# Mutating a minibinder against an IclR-ED domain-containing protein

The surface covered by the binder was a patch of helix, strand and loop on an IclR-ED domain-containing protein from Sphingomonadales. It presented a mixture of polar, charged and hydrophobic side chains. The binder was a helical miniprotein of 63 residues, and each trial applied one or two mutations to the running best. Nothing was measured in a laboratory, and all structures and outcomes were computed predictions.

Target sequence: MIAQPFLRQLALDVDETVDLSMLKGSTALFVEHIAGSHRLAALSAVGTEFPLHSTANGKALLACVSAERQIELLVQPLRADTSRTITDLSALQTQLRQIARSGLAFDLEEHTDGVCAIGTAFLDSLGRAYSISIPVPRQRFDQKCVALEAPLLACRDRLIATIHGSLPTKA

Starting binder sequence: MTKERLEDLREYARDPSLAAYALYLFRRYAKNPEDAEEGFRVFKEVTGKDFPYPLEDLKRELQ

Folding the sequences together gives this model.
């Protein structure tokens, strides 16, 4: 996987778990997992499929596609995975527009109580959508979140440049 | 706060289900007490209601 060295560097730089997902049908398919040094209790398995509406990786993927495609992919009713899950389609699409502008998606305990995440997405040369995400326990997310933003976006930008042949694949 | 961040706040404030994200936006992008006052003003303009977090507490947090 061409992305793996970049994901490993990101995980080292931020000292958190880094995940890669791809858009597959109406789900986010988990394709890579790089463990940080923290002892996380969450099960992360390559091949697991996650909801698009309640995860940072899923929402980042949705923000890469048209509003029409979002409606097709978001099978209603949207399941309330927690009491914080956004289940109103109009509200979700408002957030997706902000995500498309900023490049950053957030999961604020929307999929799993006690777990937050930040994510970003990119397209490969064939137009397939991928998402890089960093899950973090809520207890440290509020203090750490801002520090995760720039490294995450830089990782995305290096991957985009590498995939499209603009920059070397390593430093 | 930047013009873009204020517009995001207006959009989030219009939708009651996004109130938590409005508070998150304040905590993330407000850099000083004046930013907090500006954000409260925008929220009141859009919703007709006071922001559901005490302004003076937020200003103290941003010192």
């Amino acid at each position: 996987m061409i992305a793996q060295p970049f994901l490993r560097q990101l995980a080292l730089d931020v000292d958190e778990t880094v995940d890669l997902s791809m858009l597959k049908g109406s789900t986010a398919l988990f394709v890579e997992h790089i463990a940080g040094s923290h002892r996380l209790a969450a099960l992360s398995a390559v091949g697991t499929e996650f909801p698009l509406h309640s995860t940072a990786n899923g929402k980042a993927l949705l923000a890469c596609v048209s509003a029409e495609r979002q409606i097709e992919l978001l099978v209603q009713p949207l399941r309330a995975d927690t009491s914080r899950t956004i289940t109103d389609l109009s509200a979700l699409q408002t957030q997706l527009r902000q995500i498309a502008r900023s490049g950053l998606a957030f999961d604020l305990e929307e999929h799993t109580d006690g777990v937050c995440a930040i994510g970003t997405a990119f397209l490969d040369s064939l137009g397939r959508a991928y998402s890089i995400s960093i899950p973090v326990p809520r207890q440290r997310f509020d203090q750490k979140c801002v520090a995760l933003e720039a490294p995450l976006l830089a990782c995305r930008d290096r991957l985009i440049a590498t995939i499209h042949g603009s920059l070397p694949t390593k430093a | 706060m930047t013009k873009e961040r204020l517009e995001d706040l207006r959009e989030y404030a219009r939708d009651p289900s996004l109130a938590a994200y409005a508070l998150y936006l304040f905590r993330r992008y407000a850099k000083n007490p004046e930013d907090a006052e500006e954000g409260f003003r925008v929220f009141k303009e859009v919703t007709g209601k006071d922001f559901p977090y005490p302004l003076e507490d937020l200003k103290r947090e941003l010192q």

## The binder's first two helices and their connecting loop

Trial 1 changed tyrosine 12 to tryptophan and tyrosine 21 to leucine, and computed binding went down. The mutations enlarged an aromatic side chain in the binder's first helix and removed one from its second. Neither this variant nor the starting design was placed reliably on the target, so contacts could not explain the difference.

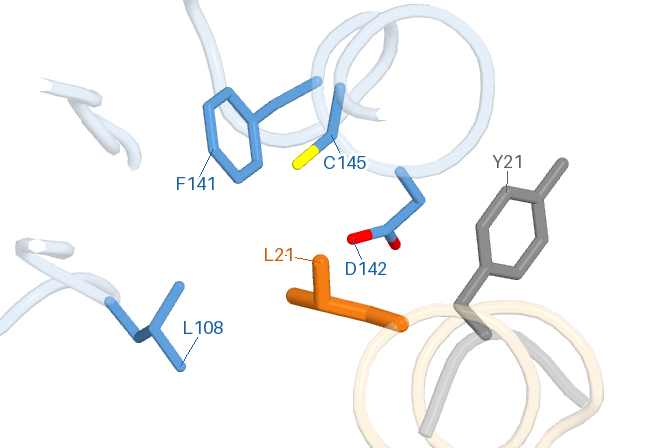
Tyrosine 21 to leucine near target Leu108, Phe141, Asp142 and Cys145, with the old binder laid onto the new pose, the old side chain gray, the new one orange and target residues blue. Dashes in these pictures mark polar contacts in a single prediction; the text follows the consensus of the predictions, so the two can differ.

Trial 2, aspartate 8 to serine with aspartate 15 to glutamine, was disfavored by the calculation. Removing negative charges from the binder's first helix and the following loop left its position on the target uncertain.

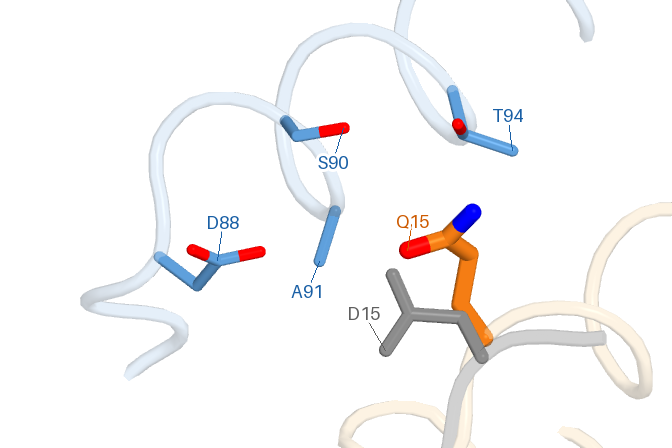
Aspartate 15 to glutamine, with target Asp88, Ser90, Ala91 and Thr94.

In trial 3, leucine 18 to lysine lowered computed binding. A flexible, positively charged side chain replaced a hydrophobic one in the binder's loop, but there was no dependable interface to interpret.

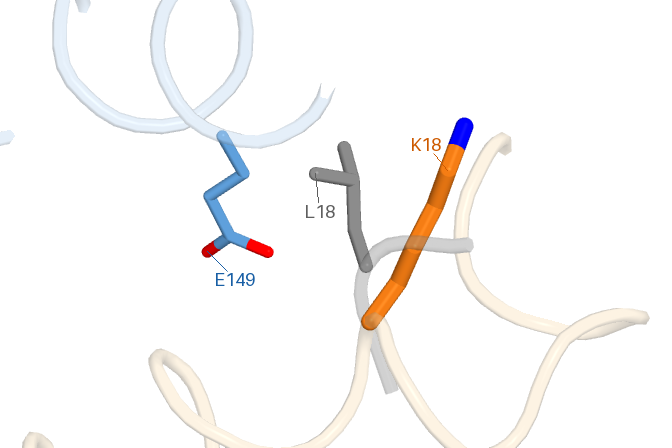
Leucine 18 to lysine near target Glu149, with the old binder superimposed on the new pose.

Trial 4 changed leucine 18 to isoleucine, which the calculation also disfavored. This mutation preserved size and hydrophobicity while moving the branch point toward the backbone. The binding geometry remained unresolved.

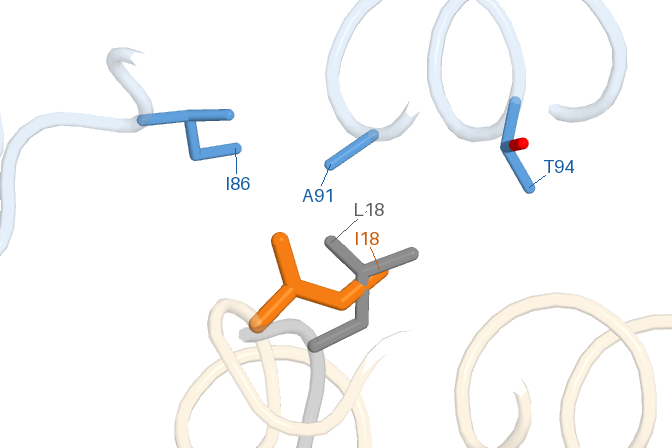
Leucine 18 to isoleucine, with target Ile86, Ala91 and Thr94.

Trial 5 combined aspartate 8 to leucine with leucine 18 to phenylalanine, and computed binding fell. The extra hydrophobic surface on the binder's first helix and loop did not settle it into a credible orientation.

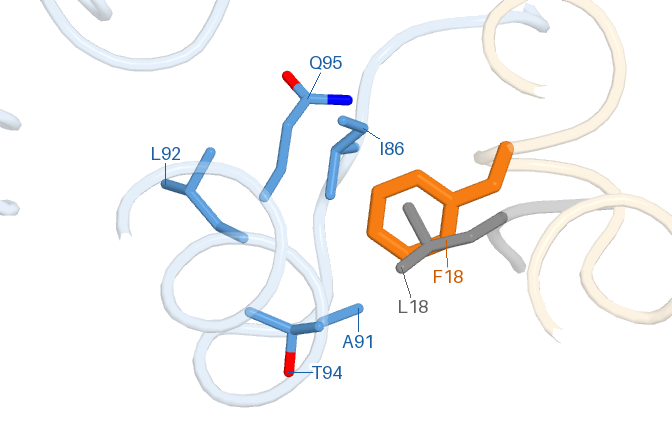
Leucine 18 to phenylalanine, with target Ile86, Ala91, Leu92, Thr94 and Gln95.

Trial 6, tyrosine 21 to phenylalanine with arginine 28 to lysine, was disfavored by the calculation. Both mutations reduced the hydrogen-bonding capacity of the binder's second helix, although the modelled complex was too uncertain to show whether that mattered. The starting design remained the running best.

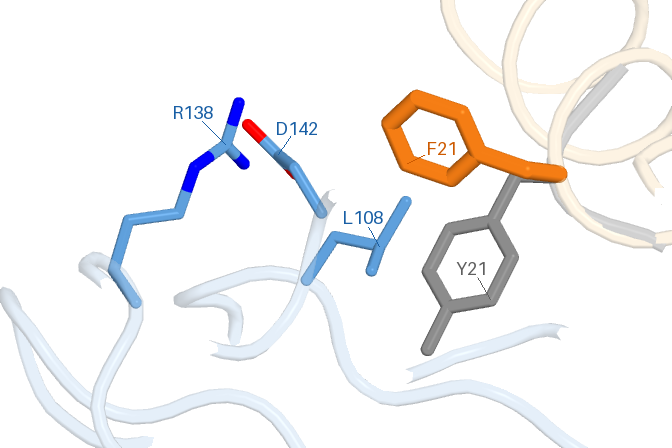
Tyrosine 21 to phenylalanine near target Leu108, Arg138 and Asp142, with the old binder laid onto the new pose.

Trial 7 changed aspartate 15 to histidine and serine 17 to glutamine, and computed binding went up sharply. The binder now had a well-defined position. In its loop, His15 rested against target Ser90, Ala91 and Thr94 and hydrogen-bonded to that threonine. Binder Gln17 lay against target Ile86 and hydrogen-bonded to the backbone of target Thr85, Thr87 and Asp88, as well as to the Thr87 side chain.

Glutamine reaches farther than serine, and its amide both donates and accepts hydrogen bonds, which probably suited the exposed backbone of this target loop. The trial did not separate the contributions of the two mutations, and both were carried forward.

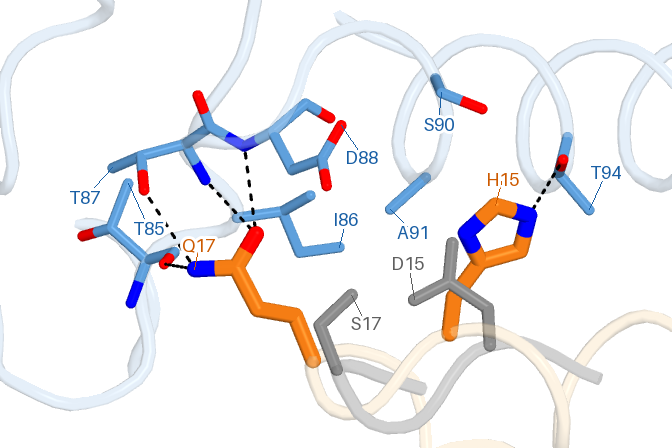
Serine 17 to glutamine and aspartate 15 to histidine, with target Thr85 through Asp88, Ser90, Ala91 and Thr94.

## The second helix and the target's strand

Trial 8 changed tyrosine 24 to histidine, leaving computed binding about the same. From the binder's second helix, the tyrosine had touched target Leu108, Phe141 and Cys145, whereas the smaller histidine met target Phe106 and Leu108. Elsewhere, binder Tyr29 gained a hydrogen bond to target Gln98. The gains and losses may have balanced, and the mutation was not kept.

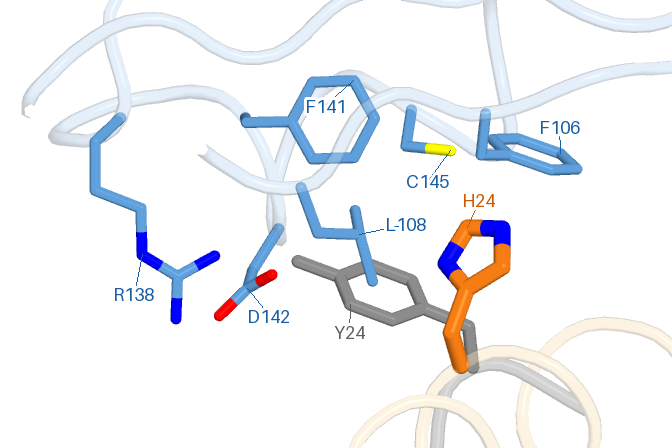
Tyrosine 24 to histidine, with target Phe106, Leu108, Phe141 and Cys145 among the surrounding residues.

Trial 9, tyrosine 21 to histidine, was favored by the calculation. The tyrosine had hydrogen-bonded to target Lys59, Glu110 and the backbone of Phe106. Histidine kept the bond to Glu110, lost the others and added one to target Gln95, while still lying against Gln95, Phe106 and Leu108. Binder Leu25 also came into contact with target Gln98. A compact polar ring may have fitted this partly polar, partly hydrophobic site better, and the variant became the running best.

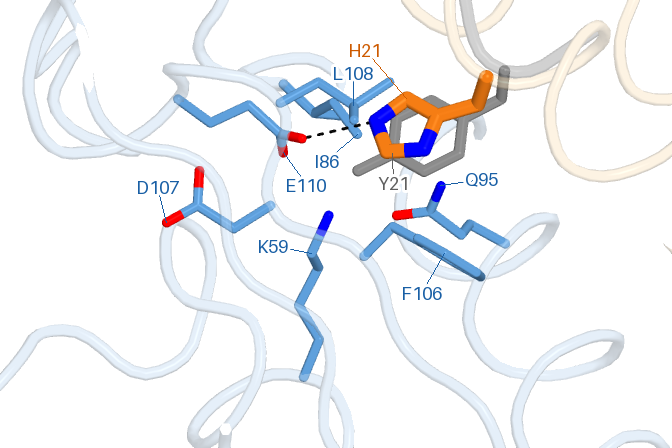
Tyrosine 21 to histidine, with target Lys59, Gln95, Phe106, Leu108 and Glu110.

## The binder's loop and its flanks

Trial 10 changed histidine 15 to tryptophan and leucine 18 to tryptophan, and computed binding dropped steeply. Binder His15 had contacted target Ser90, Ala91 and Thr94, while binder Leu18 had nestled among target Ile86, Ala91, Thr94 and Gln95. With both replaced, the binder could no longer be placed with confidence. The closely fitted loop probably lacked room for so much bulk, though either mutation could have been responsible. Neither was kept.

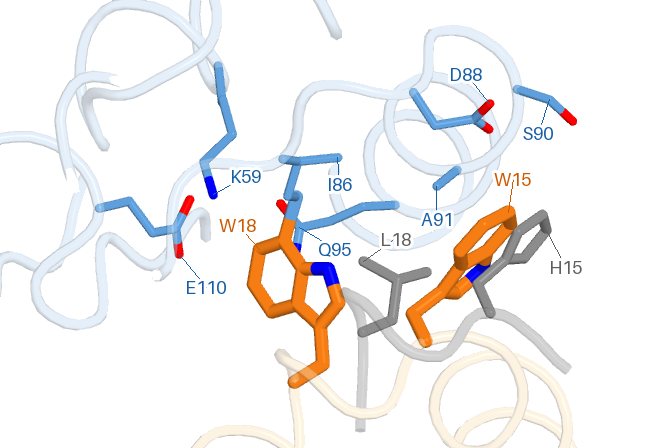
Leucine 18 to tryptophan and histidine 15 to tryptophan, with target Ile86, Asp88, Ser90, Ala91 and Gln95.

In trial 11, alanine 20 to leucine left computed binding essentially unchanged. The alanine, early in the binder's second helix, had only grazed target Leu108, and leucine made fuller contact with it. This hydrophobic pairing brought no evident advantage, so alanine stayed.

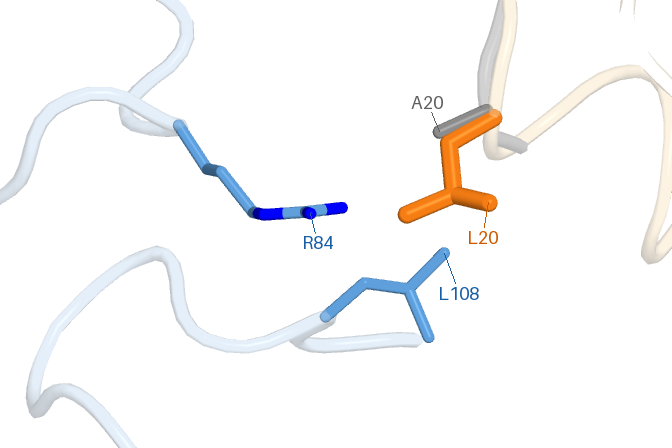
Alanine 20 to leucine, with target Arg84 and Leu108.

Trial 12 paired leucine 9 to isoleucine with alanine 19 to lysine, and computed binding went up. These positions, in the binder's first and second helices respectively, made no consistent contact with the target before or after mutation. However, binder Arg27 gained a salt bridge to target Asp142. An indirect adjustment of the helices was plausible, but the contacts did not reveal how it arose or which mutation mattered. Both joined the running best.

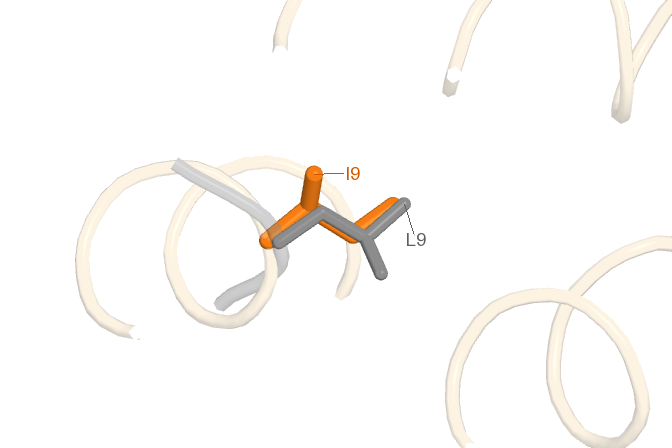
Leucine 9 to isoleucine, with no target residue near enough to be drawn.

Trial 13, aspartate 8 to tyrosine with glutamine 17 to glycine, was strongly disfavored by the calculation. Binder Asp8 had touched target Gln98 and formed a salt bridge with target Arg101. Tyrosine contacted target Gln98 and Ser102 but could not replace the charge pairing. Glycine lost all the hydrogen bonds that Gln17 had made to the target loop and only brushed Ile86. The bridge from binder Arg27 to target Asp142 also disappeared. Any of these polar losses could have contributed, and the running best stood.

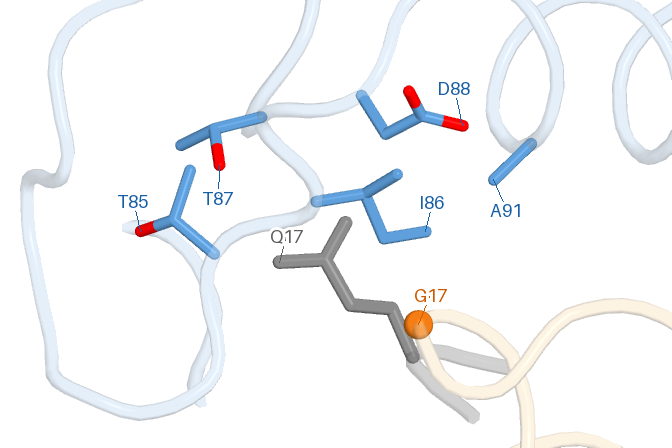
Glutamine 17 to glycine, with target Thr85, Ile86, Thr87, Asp88 and Ala91.

## The binder's helical face

Trial 14 changed histidine 21 to tyrosine and leucine 55 to valine, and computed binding went far down. The restored tyrosine kept the hydrogen bond to target Glu110 and added contact with target Ile86, but lost the hydrogen bond to target Gln95. Binder Arg27 again parted from target Asp142. Position 55, in the binder's fourth helix, had no lasting target contact with either side chain. The direction agreed with the preference for histidine in trial 9, although valine might have added to the loss through the binder's own fold. The pair was discarded.

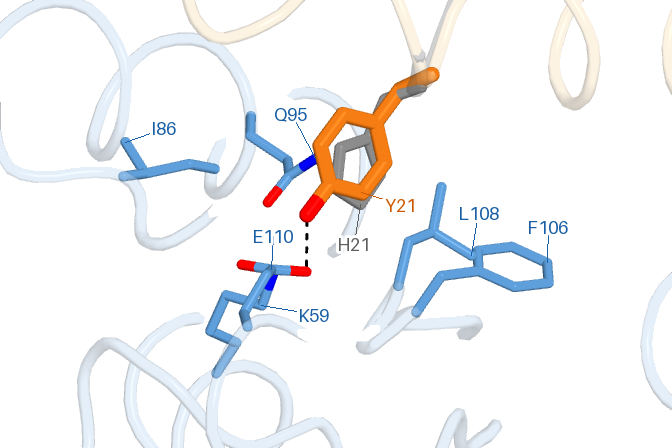
Histidine 21 to tyrosine, with target Ile86, Gln95, Phe106, Leu108 and Glu110.

In trial 15, arginine 27 to glutamate with arginine 28 to histidine was heavily disfavored by the calculation. On the binder's second helix, Arg27 had paired with target Asp142, and Arg28 had lain against target Phe106 and Glu149. Glutamate found no stable partner, and histidine touched target Val146 instead. Removing positive charge and adding negative charge probably suited this acidic part of the target poorly. Both arginines were retained.

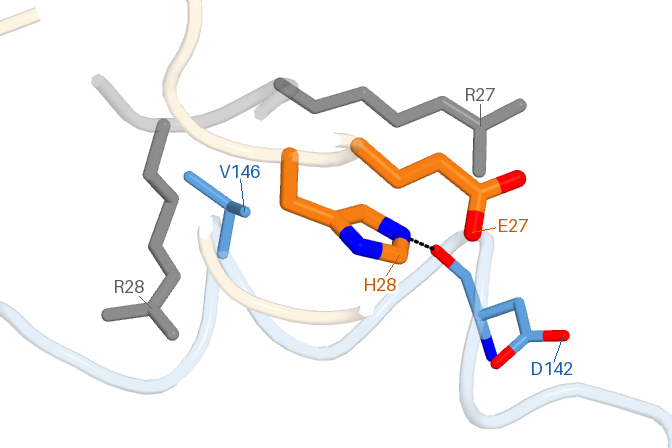
Arginine 28 to histidine and arginine 27 to glutamate near target Asp142 and Val146, with the old binder superimposed on the new pose.

Trial 16 changed tyrosine 12 to arginine and histidine 21 to tyrosine, producing a large fall in computed binding. Binder Tyr12 had covered target Thr94, Gln95 and Gln98 and hydrogen-bonded to Gln98, while binder His21 had bonded to target Gln95 and Glu110. The variant had no reliable placement. Losing the aromatic ring from the first helix may have hurt, but tyrosine at position 21 had already fared worse than histidine, so the effect of arginine alone was unknown. Neither mutation was adopted.

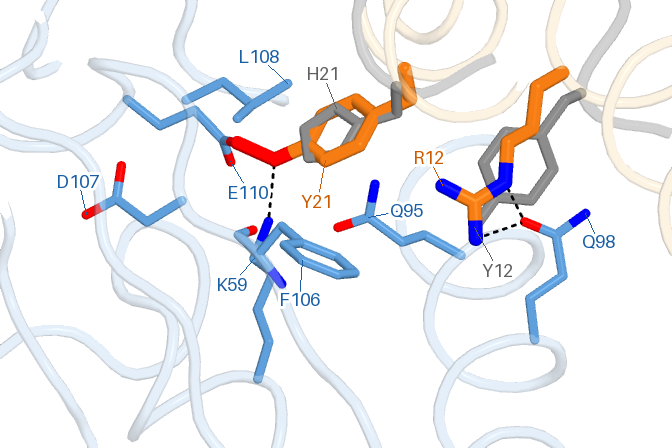
Histidine 21 to tyrosine and tyrosine 12 to arginine, with target Gln95, Gln98, Phe106, Leu108 and Glu110.

## The interface as a whole

The best design overall came from trial 12. It carried leucine 9 to isoleucine, aspartate 15 to histidine, serine 17 to glutamine, alanine 19 to lysine and tyrosine 21 to histidine. Its interface was confidently predicted, and its computed binding was far above that of the starting design.

Final binder sequence: MTKERLEDIREYARHPQLKAHALYLFRRYAKNPEDAEEGFRVFKEVTGKDFPYPLEDLKRELQ

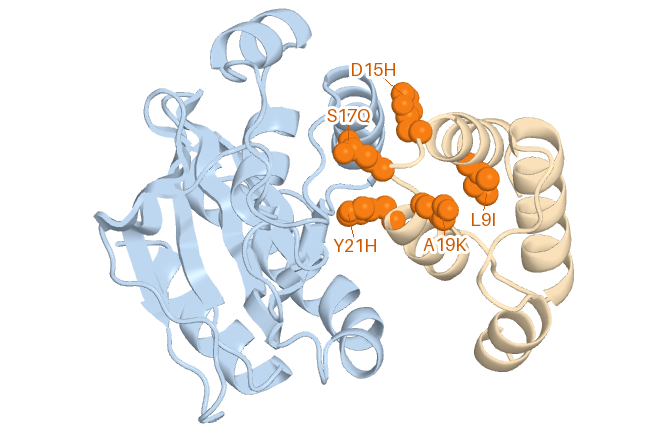
The whole final complex, with the target pale blue, the binder pale orange and side chains that differ from the start as orange spheres.

The predictions favored a binder loop with glutamine at position 17 to hydrogen-bond to the target backbone, histidine at 15 beside target Thr94, and a medium-sized hydrophobic leucine at 18. On the second helix they favored histidine over tyrosine at 21, linking target Gln95 and Glu110. Either ring was tolerated at 24, against target Leu108, and enlarging alanine at 20 added nothing. Binder Ile9 and Lys19 were favored as a pair despite making no steady contact.

Around this center, the favored design met target Gln98 with binder Tyr12, Leu25 and Tyr29, and matched charges on either side. Binder Glu4 and Asp8 paired with target Arg101, while binder Arg27 and Arg28 faced target Asp142 and Glu149. On the evidence of paired mutations, the predictions argued against crowding the loop with tryptophans, stripping away the polar contacts at 8 and 17, combining arginine at 12 with tyrosine at 21, or giving up the positive charges at 27 and 28.